User: The target is the translation elongation factor EFTs/EF1B dimerisation domain-containing protein from a Xanthomonadales bacterium.

Target sequence: MSRPSAPALRYREAYVHENRIGVLVEFALESEFTMRIDAFGELARQVAMQIAATDPSSLEALLEQAWLRAPERSVATHIGQVGAVLQERLEIARFIRWG

Starting minibinder sequence: NNNYDNLDYAKIAKKAKEFKSILEEFKKEILKQAKSKKELKEIINSDEFKKQLKELRNEFLKGIDKDDEEYKLIKQVAMLQIYKLEEKLEELAQ

A model of the two together, with the target as the first chain:
Amino acid sequence: MSRPSAPALRYREAYVHENRIGVLVEFALESEFTMRIDAFGELARQVAMQIAATDPSSLEALLEQAWLRAPERSVATHIGQVGAVLQERLEIARFIRWG
Amino acid sequence: NNNYDNLDYAKIAKKAKEFKSILEEFKKEILKQAKSKKELKEIINSDEFKKQLKELRNEFLKGIDKDDEEYKLIKQVAMLQIYKLEEKLEELAQ
């Protein structure tokens, strides 16, 4: 198995910083309703902004970073907390940063 | 309601579990009441069924202070849980 049972739905967030840095990040999630939840939307936006700010070398590197707005926890931990509250698997599937 | 980084996520998860238990009991009663897939479909498409779910959510939320920072997310999670229950029942009625 190339990937363990990733959630089926995809949500894509785009962020452009000062017409110079572009980010597209894709989340895997289980429910269309989750796309409408404010906490998820803010998570997606903050992840895109963190990618822009920190230029992570890989998905693994991103997940190990301190969450910029609350550095006592990692990006992975923060995503996990949001997923646990929603009782839904949330994962970053992929991203690209141009700049 | 804009700073989701500082919420007490353990509190929210606990409330989510409580409402999930309420919905599981409701699901059991619906499945016990429905004697066939056709009857299940009739029940879940009824205005009364949708009203019952809304009433369960509203009664649950009464126990939570609306000024609590976590209130809005607890409410949204409860709405998500109802959505997932409806999806599951629709699947079973097919």

Expert: All structures and mutation effects here are inferred from computational predictions, not measured.

User: What happens with Asp5 to Arg and Lys84 to Ala in the binder?

Expert: This variant is a far poorer predicted binder, with no reliable pose. Asp5, in the binder's opening loop, hydrogen-bonds to the target's Trp67 and His78 and forms a salt bridge with its Arg69. Lys84, in the binder's fourth helix, pairs with target Glu88. Arginine may repel Arg69 and alanine cannot reach Glu88, so either could be responsible.

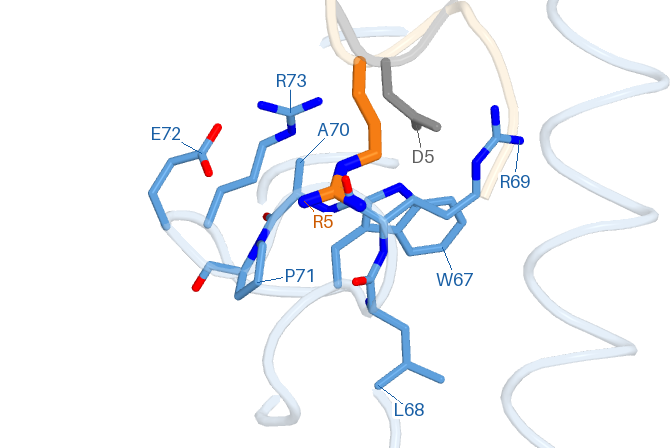
Asp5 to Arg overlaid on the earlier pose near target Trp67, Arg69 and Arg73, with the old side chain gray, the new one orange and target residues blue. In every panel, a dashed line is a polar contact in that particular model; the text counts only contacts that most of the models share.

User: And Asp5 to Gly alone?

Expert: The predicted effect is negative, and the pose is again uncertain. Glycine has no side chain to engage the target's Trp67, Arg69 or His78, and it may also loosen the loop.

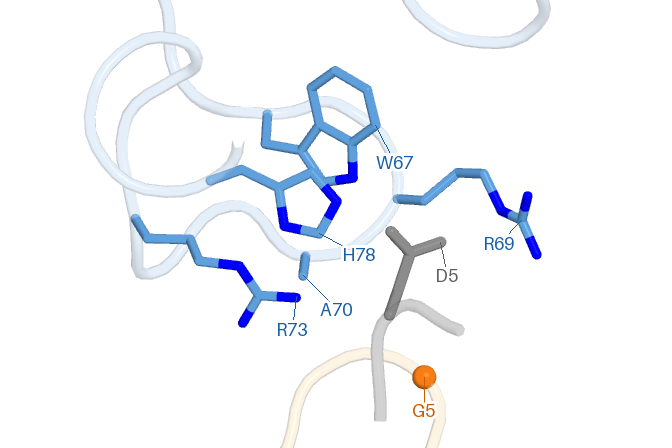
Asp5 to Gly overlaid on the earlier pose near target Trp67, Arg69 and His78.

User: What about Asp5 to Asn with Gln76 to His?

Expert: The pair is predicted to be very harmful, leaving no trustworthy pose. Asparagine keeps aspartate's shape without its charge. Gln76, in the binder's fourth helix, lies against target Ile37 and hydrogen-bonds to target Asp38, which a stiffer histidine may not manage. This variant cannot separate the two effects.

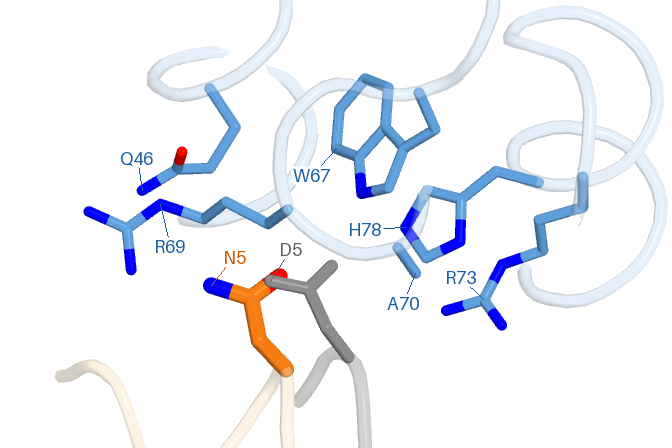
Asp5 to Asn near target Trp67, Arg69 and His78.

User: How do Asn2 to Lys and Tyr4 to Lys fare?

Expert: They make a poorer predicted binder whose placement is uncertain. In the binder's opening loop, Asn2 only grazes the target, while Tyr4 rests on the target's Asp38, Ala39 and Glu42. Lysines might seem suited to that acidic patch, but perhaps cannot replace the ring's broad contact.

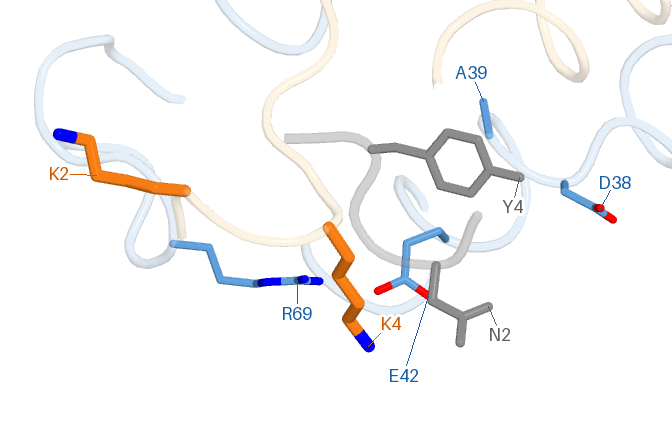
Asn2 to Lys and Tyr4 to Lys overlaid on the earlier pose near target Asp38, Ala39, Glu42 and Arg69.

User: What does Glu87 to Ala do?

Expert: Its predicted effect is strongly positive, and this variant becomes the template. Glu87, in the binder's fourth helix, has no lasting contact, whereas alanine sits against target Phe33. Binder Met79 leaves Phe33, while binder Tyr4 gains a hydrogen bond to target Asp38 and binder Gln76 gains one to the backbone of target Ala39. A small nonpolar group probably lets the helix settle beside the aromatic ring better than a charged one.

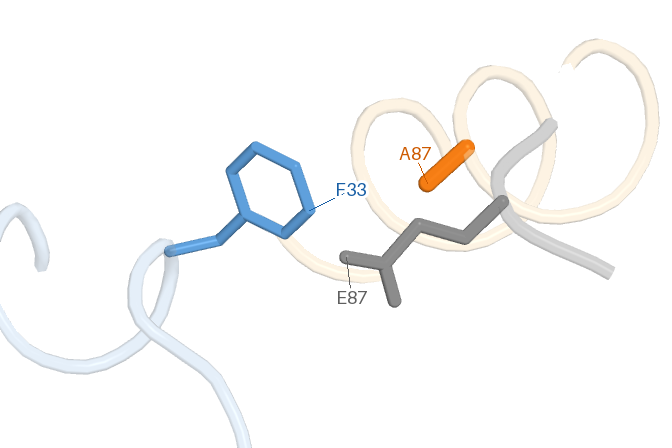
Glu87 to Ala beside target Phe33.

User: What about Ala16 to Ser in the binder's first helix?

Expert: It is predicted to be harmful. Alanine just brushes target Val85, while serine hydrogen-bonds to that residue's backbone and touches target Gln87. However, the new hydrogen bonds from binder Tyr4 and Gln76 disappear, as does Gln76's contact with target Ile37. The local gain may shift the binder away from a better fit.

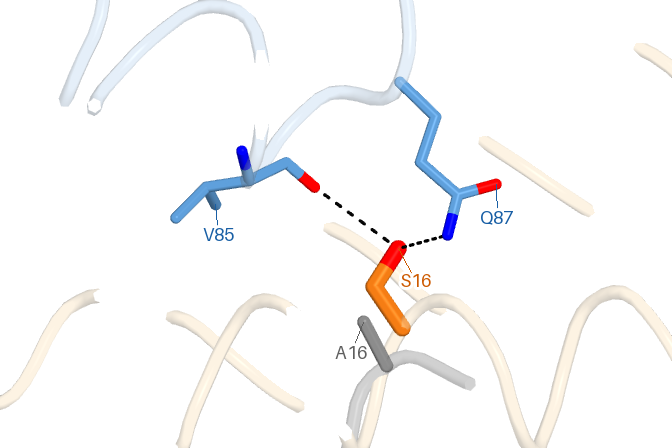
Ala16 to Ser near target Val85 and Gln87.

User: And Tyr4 to Leu with Asp5 to Leu?

Expert: The result is a poorer predicted binder. Binder Leu4 touches only target Glu42, giving up Asp38 and Ala39. Binder Leu5 still leans on target Arg69 but loses the salt bridge and the hydrogen bonds to target Trp67 and Arg73. Nonpolar side chains seem ill suited to this polar surface, though neither mutation is isolated.

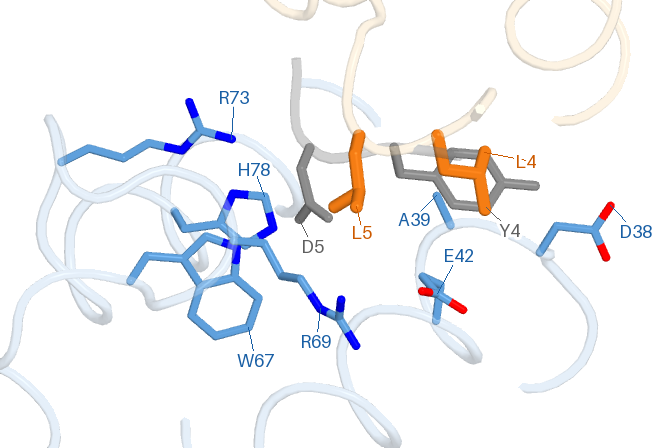
Tyr4 to Leu and Asp5 to Leu near target Asp38, Glu42, Trp67 and Arg69.

User: How does Ala87 to Lys compare with the template?

Expert: The predicted effect is negative. Lysine loses alanine's contact with target Phe33, and binder Tyr4 and Gln76 lose hydrogen bonds around target Asp38 and Ala39. Since glutamate also trails alanine here, the position seems to disfavor long side chains of either charge.

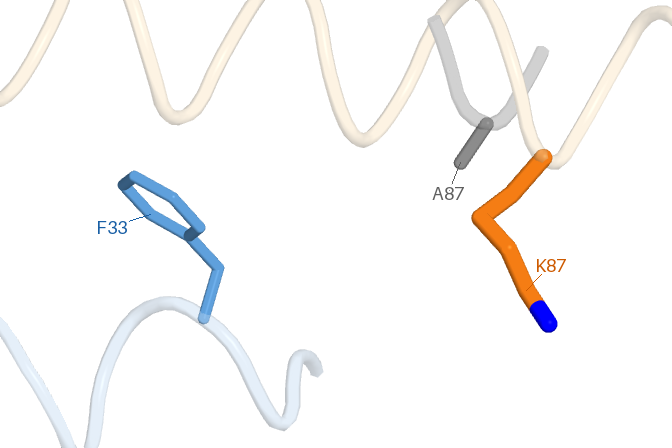
Ala87 to Lys beside target Phe33.

User: What happens with Tyr9 to Glu and Lys84 to Ala?

Expert: This is a much poorer predicted binder, and no dependable pose emerges. Tyr9, in the binder's first helix, covers the target's His78, Gln81, Val82 and Val85, so glutamate would put a charge against a partly nonpolar patch. Binder Ala84 cannot make lysine's salt bridge to target Glu88 or its hydrogen bonds to the neighboring backbone. Both losses may matter.

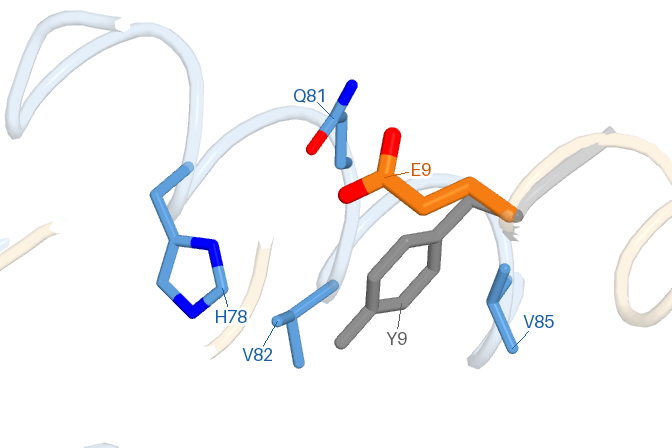
Tyr9 to Glu overlaid on the earlier pose near target His78, Gln81, Val82 and Val85.

User: What about Tyr83 to Trp with Lys84 to Arg?

Expert: Together they are predicted to be helpful, and the template now carries both. In the binder's fourth helix, Tyr83 touches only target Phe33, while the larger tryptophan also reaches target Arg36 and Ile37. Binder Arg84 keeps the salt bridge to target Glu88 and the bond to the backbone of target Leu86, but loses the bond to target Gln87. The wider aromatic contact is a plausible cause, though it is not tested alone.

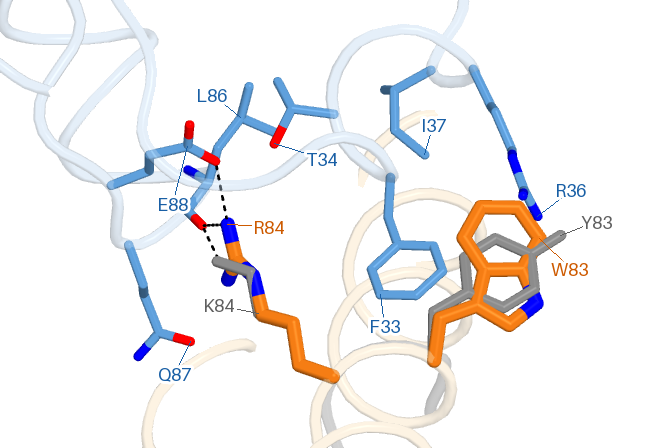
Tyr83 to Trp and Lys84 to Arg near target Phe33, Arg36, Ile37, Leu86 and Glu88.

User: And Asp67 to Gly in the binder?

Expert: It is predicted to be harmless but no real help, so the template stays. Neither residue makes steady contact with the target from this loop.

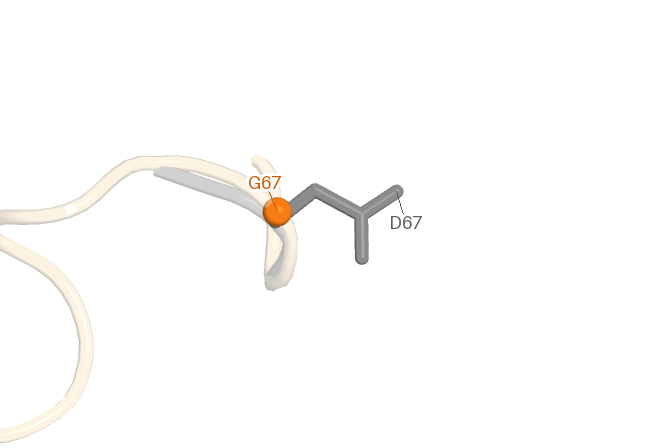
Asp67 to Gly, with no target residue near enough to show.

User: How do Tyr9 to Leu and Lys27 to Glu fare?

Expert: The predicted effect is about neutral, and neither is kept. Binder Leu9 holds on to target Gln81 and Val85 but loses Val82, while position 27, in the same helix, makes no lasting contact either way. New contacts from binder Ala13 and Ala16 may offset losses around target Ile37 and Asp38.

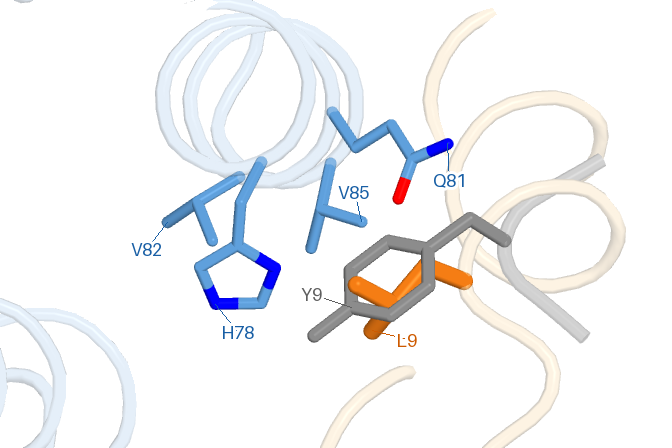
Tyr9 to Leu near target His78, Gln81, Val82 and Val85.

User: What about Asp5 to Asn with Arg84 to Lys?

Expert: This is a better predicted binder and becomes the template. Binder Asn5 gives up the salt bridge to target Arg69 but still rests against it, and keeps the hydrogen bonds to target Trp67 and Arg73. Binder Lys84 retains the pairing with target Glu88 without arginine's bond to the backbone. These contacts do not explain the gain. Still, position 5 evidently needs no charge here, which casts suspicion on Gln76 to His in the earlier pair, although that template was different.

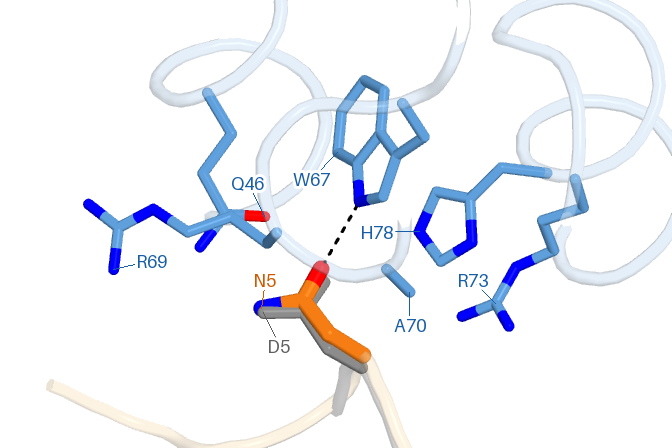
Asp5 to Asn near target Trp67, Arg69 and Arg73.

User: What do Tyr9 to Leu and Lys88 to Tyr do?

Expert: They are predicted to be harmful. Binder Leu9 loses target His78 and Val82, and binder Asn2 and Tyr4 lose their hydrogen bonds to target Asp38. Position 88, in the binder's fourth helix, has no stable contact before or after, so the visible changes point tentatively to leucine.

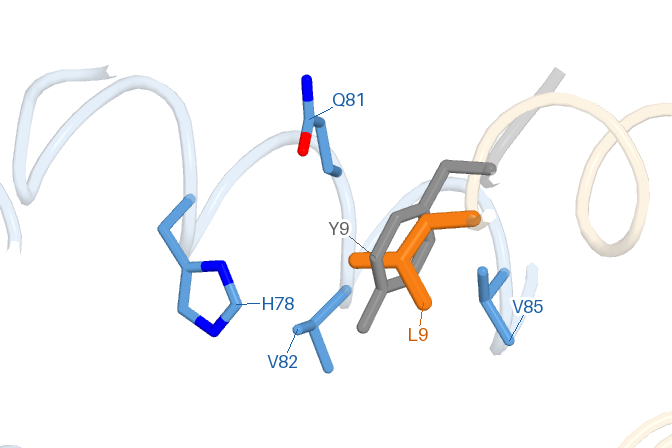
Tyr9 to Leu near target His78, Gln81, Val82 and Val85.

User: And Leu73 to Met with Trp83 to Asp?

Expert: The predicted effect is strongly negative. In the binder's fourth helix, Met73 sits more firmly on target Ala39 and Val85 than leucine does. But binder Asp83 loses target Arg36 and Ile37 and places a charge beside target Phe33, and hydrogen bonds to target Asp38 and Ala39 vanish. Losing the large ring is the likelier cause, though methionine may contribute.

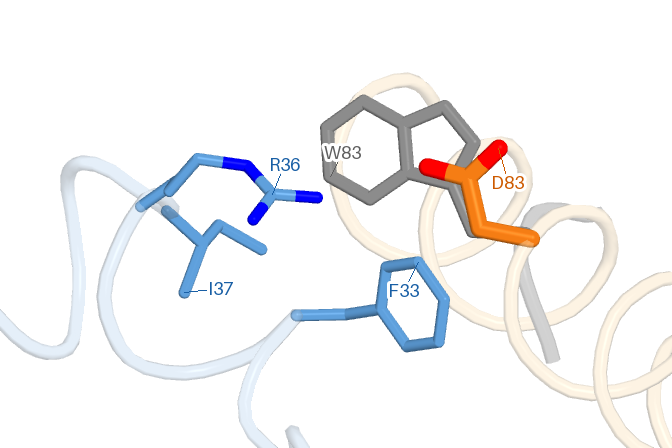
Trp83 to Asp near target Phe33, Arg36 and Ile37.

User: What about Asn3 to Asp with Gln81 to His in the binder?

Expert: That variant is a poorer predicted binder. Position 3, in the opening loop, makes no steady contact in either form. In the fourth helix, binder Gln81 hydrogen-bonds to target Gln87, whereas histidine rests against it and bonds to the backbone of target Leu86. Other contacts are gained too, so the interface offers no clear explanation.

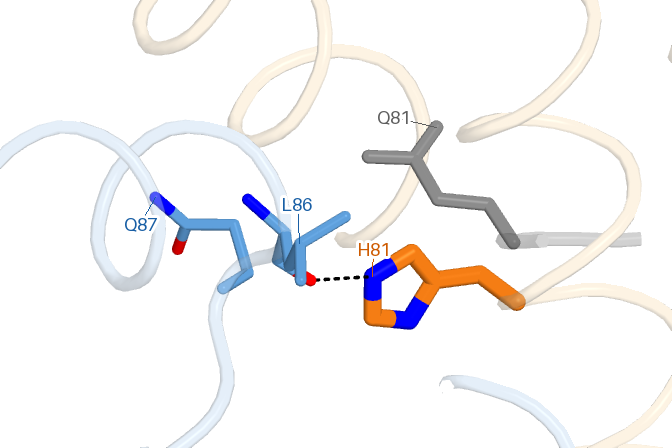
Gln81 to His near target Leu86 and Gln87.

User: How does Tyr9 to Leu do by itself?

Expert: Alone, it is predicted to be harmful. Leucine again loses target His78 and Val82, and the binder's hydrogen bonds to target Asp38 from Asn2 and Tyr4 go too. Tyrosine probably spans this target helix better, though the neutral result alongside Lys27 to Glu on an earlier template suggests its advantage depends on context.

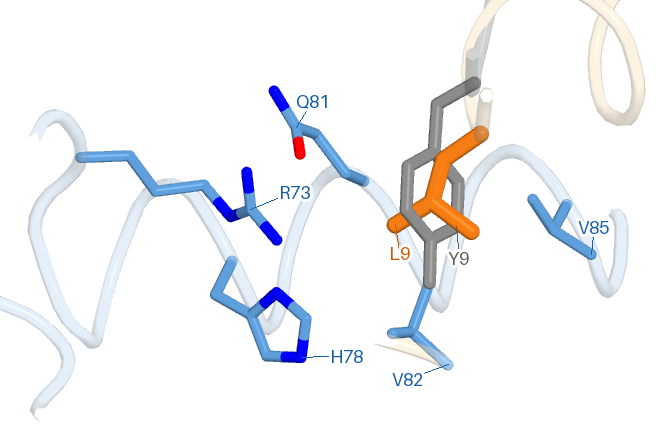
Tyr9 to Leu near target His78, Gln81, Val82 and Val85.

User: Which design is best overall?

Expert: The current template, which carries Asp5 to Asn, Tyr83 to Trp and Glu87 to Ala, with position 84 back to lysine. It is a far better predicted binder than the start, and its modelled interface is confident.

Final sequence: NNNYNNLDYAKIAKKAKEFKSILEEFKKEILKQAKSKKELKEIINSDEFKKQLKELRNEFLKGIDKDDEEYKLIKQVAMLQIWKLEAKLEELAQ

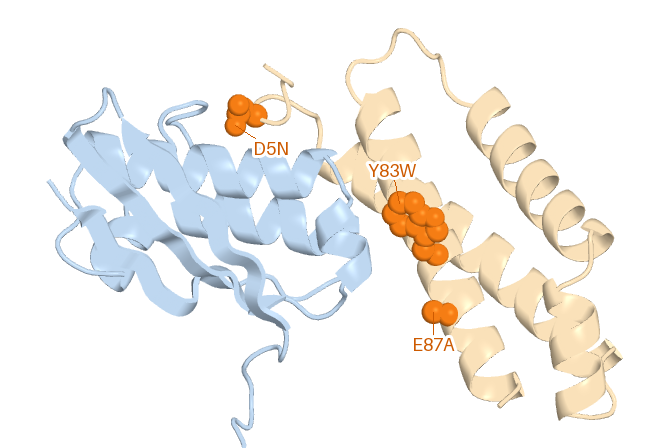
The final complex, with the target pale blue, the binder pale orange and side chains that differ from the start as orange spheres.

User: What does this target want from a binder?

Expert: The predictions favor nonpolar cover for the target's Phe33 and Ile37: a large aromatic at binder position 83, a small residue at 87 and the unvaried Leu80. On the target helix from His78 to Val85, they favor tyrosine at binder position 9, with binder Ile12 and Val77, also unvaried, resting on Val85.

Polar contacts surround these patches. The favored design has binder Tyr4 and Gln76 at target Asp38 and Ala39, asparagine or aspartate at binder position 5 by target Trp67 and Arg69, binder Gln81 at target Gln87, and a positive side chain at binder position 84 facing target Glu88.

The predictions disfavor long charged residues at binder position 87, glycine at 5 and serine at 16. With less certainty, because the mutations come in pairs, they also disfavor acids at 9 or 83, alanine at 84, histidine at 76 or 81, arginine or leucine at 5, and replacing Tyr4. An added contact is no guarantee of a better predicted binder, especially when hydrogen bonds around target Asp38 are lost with it.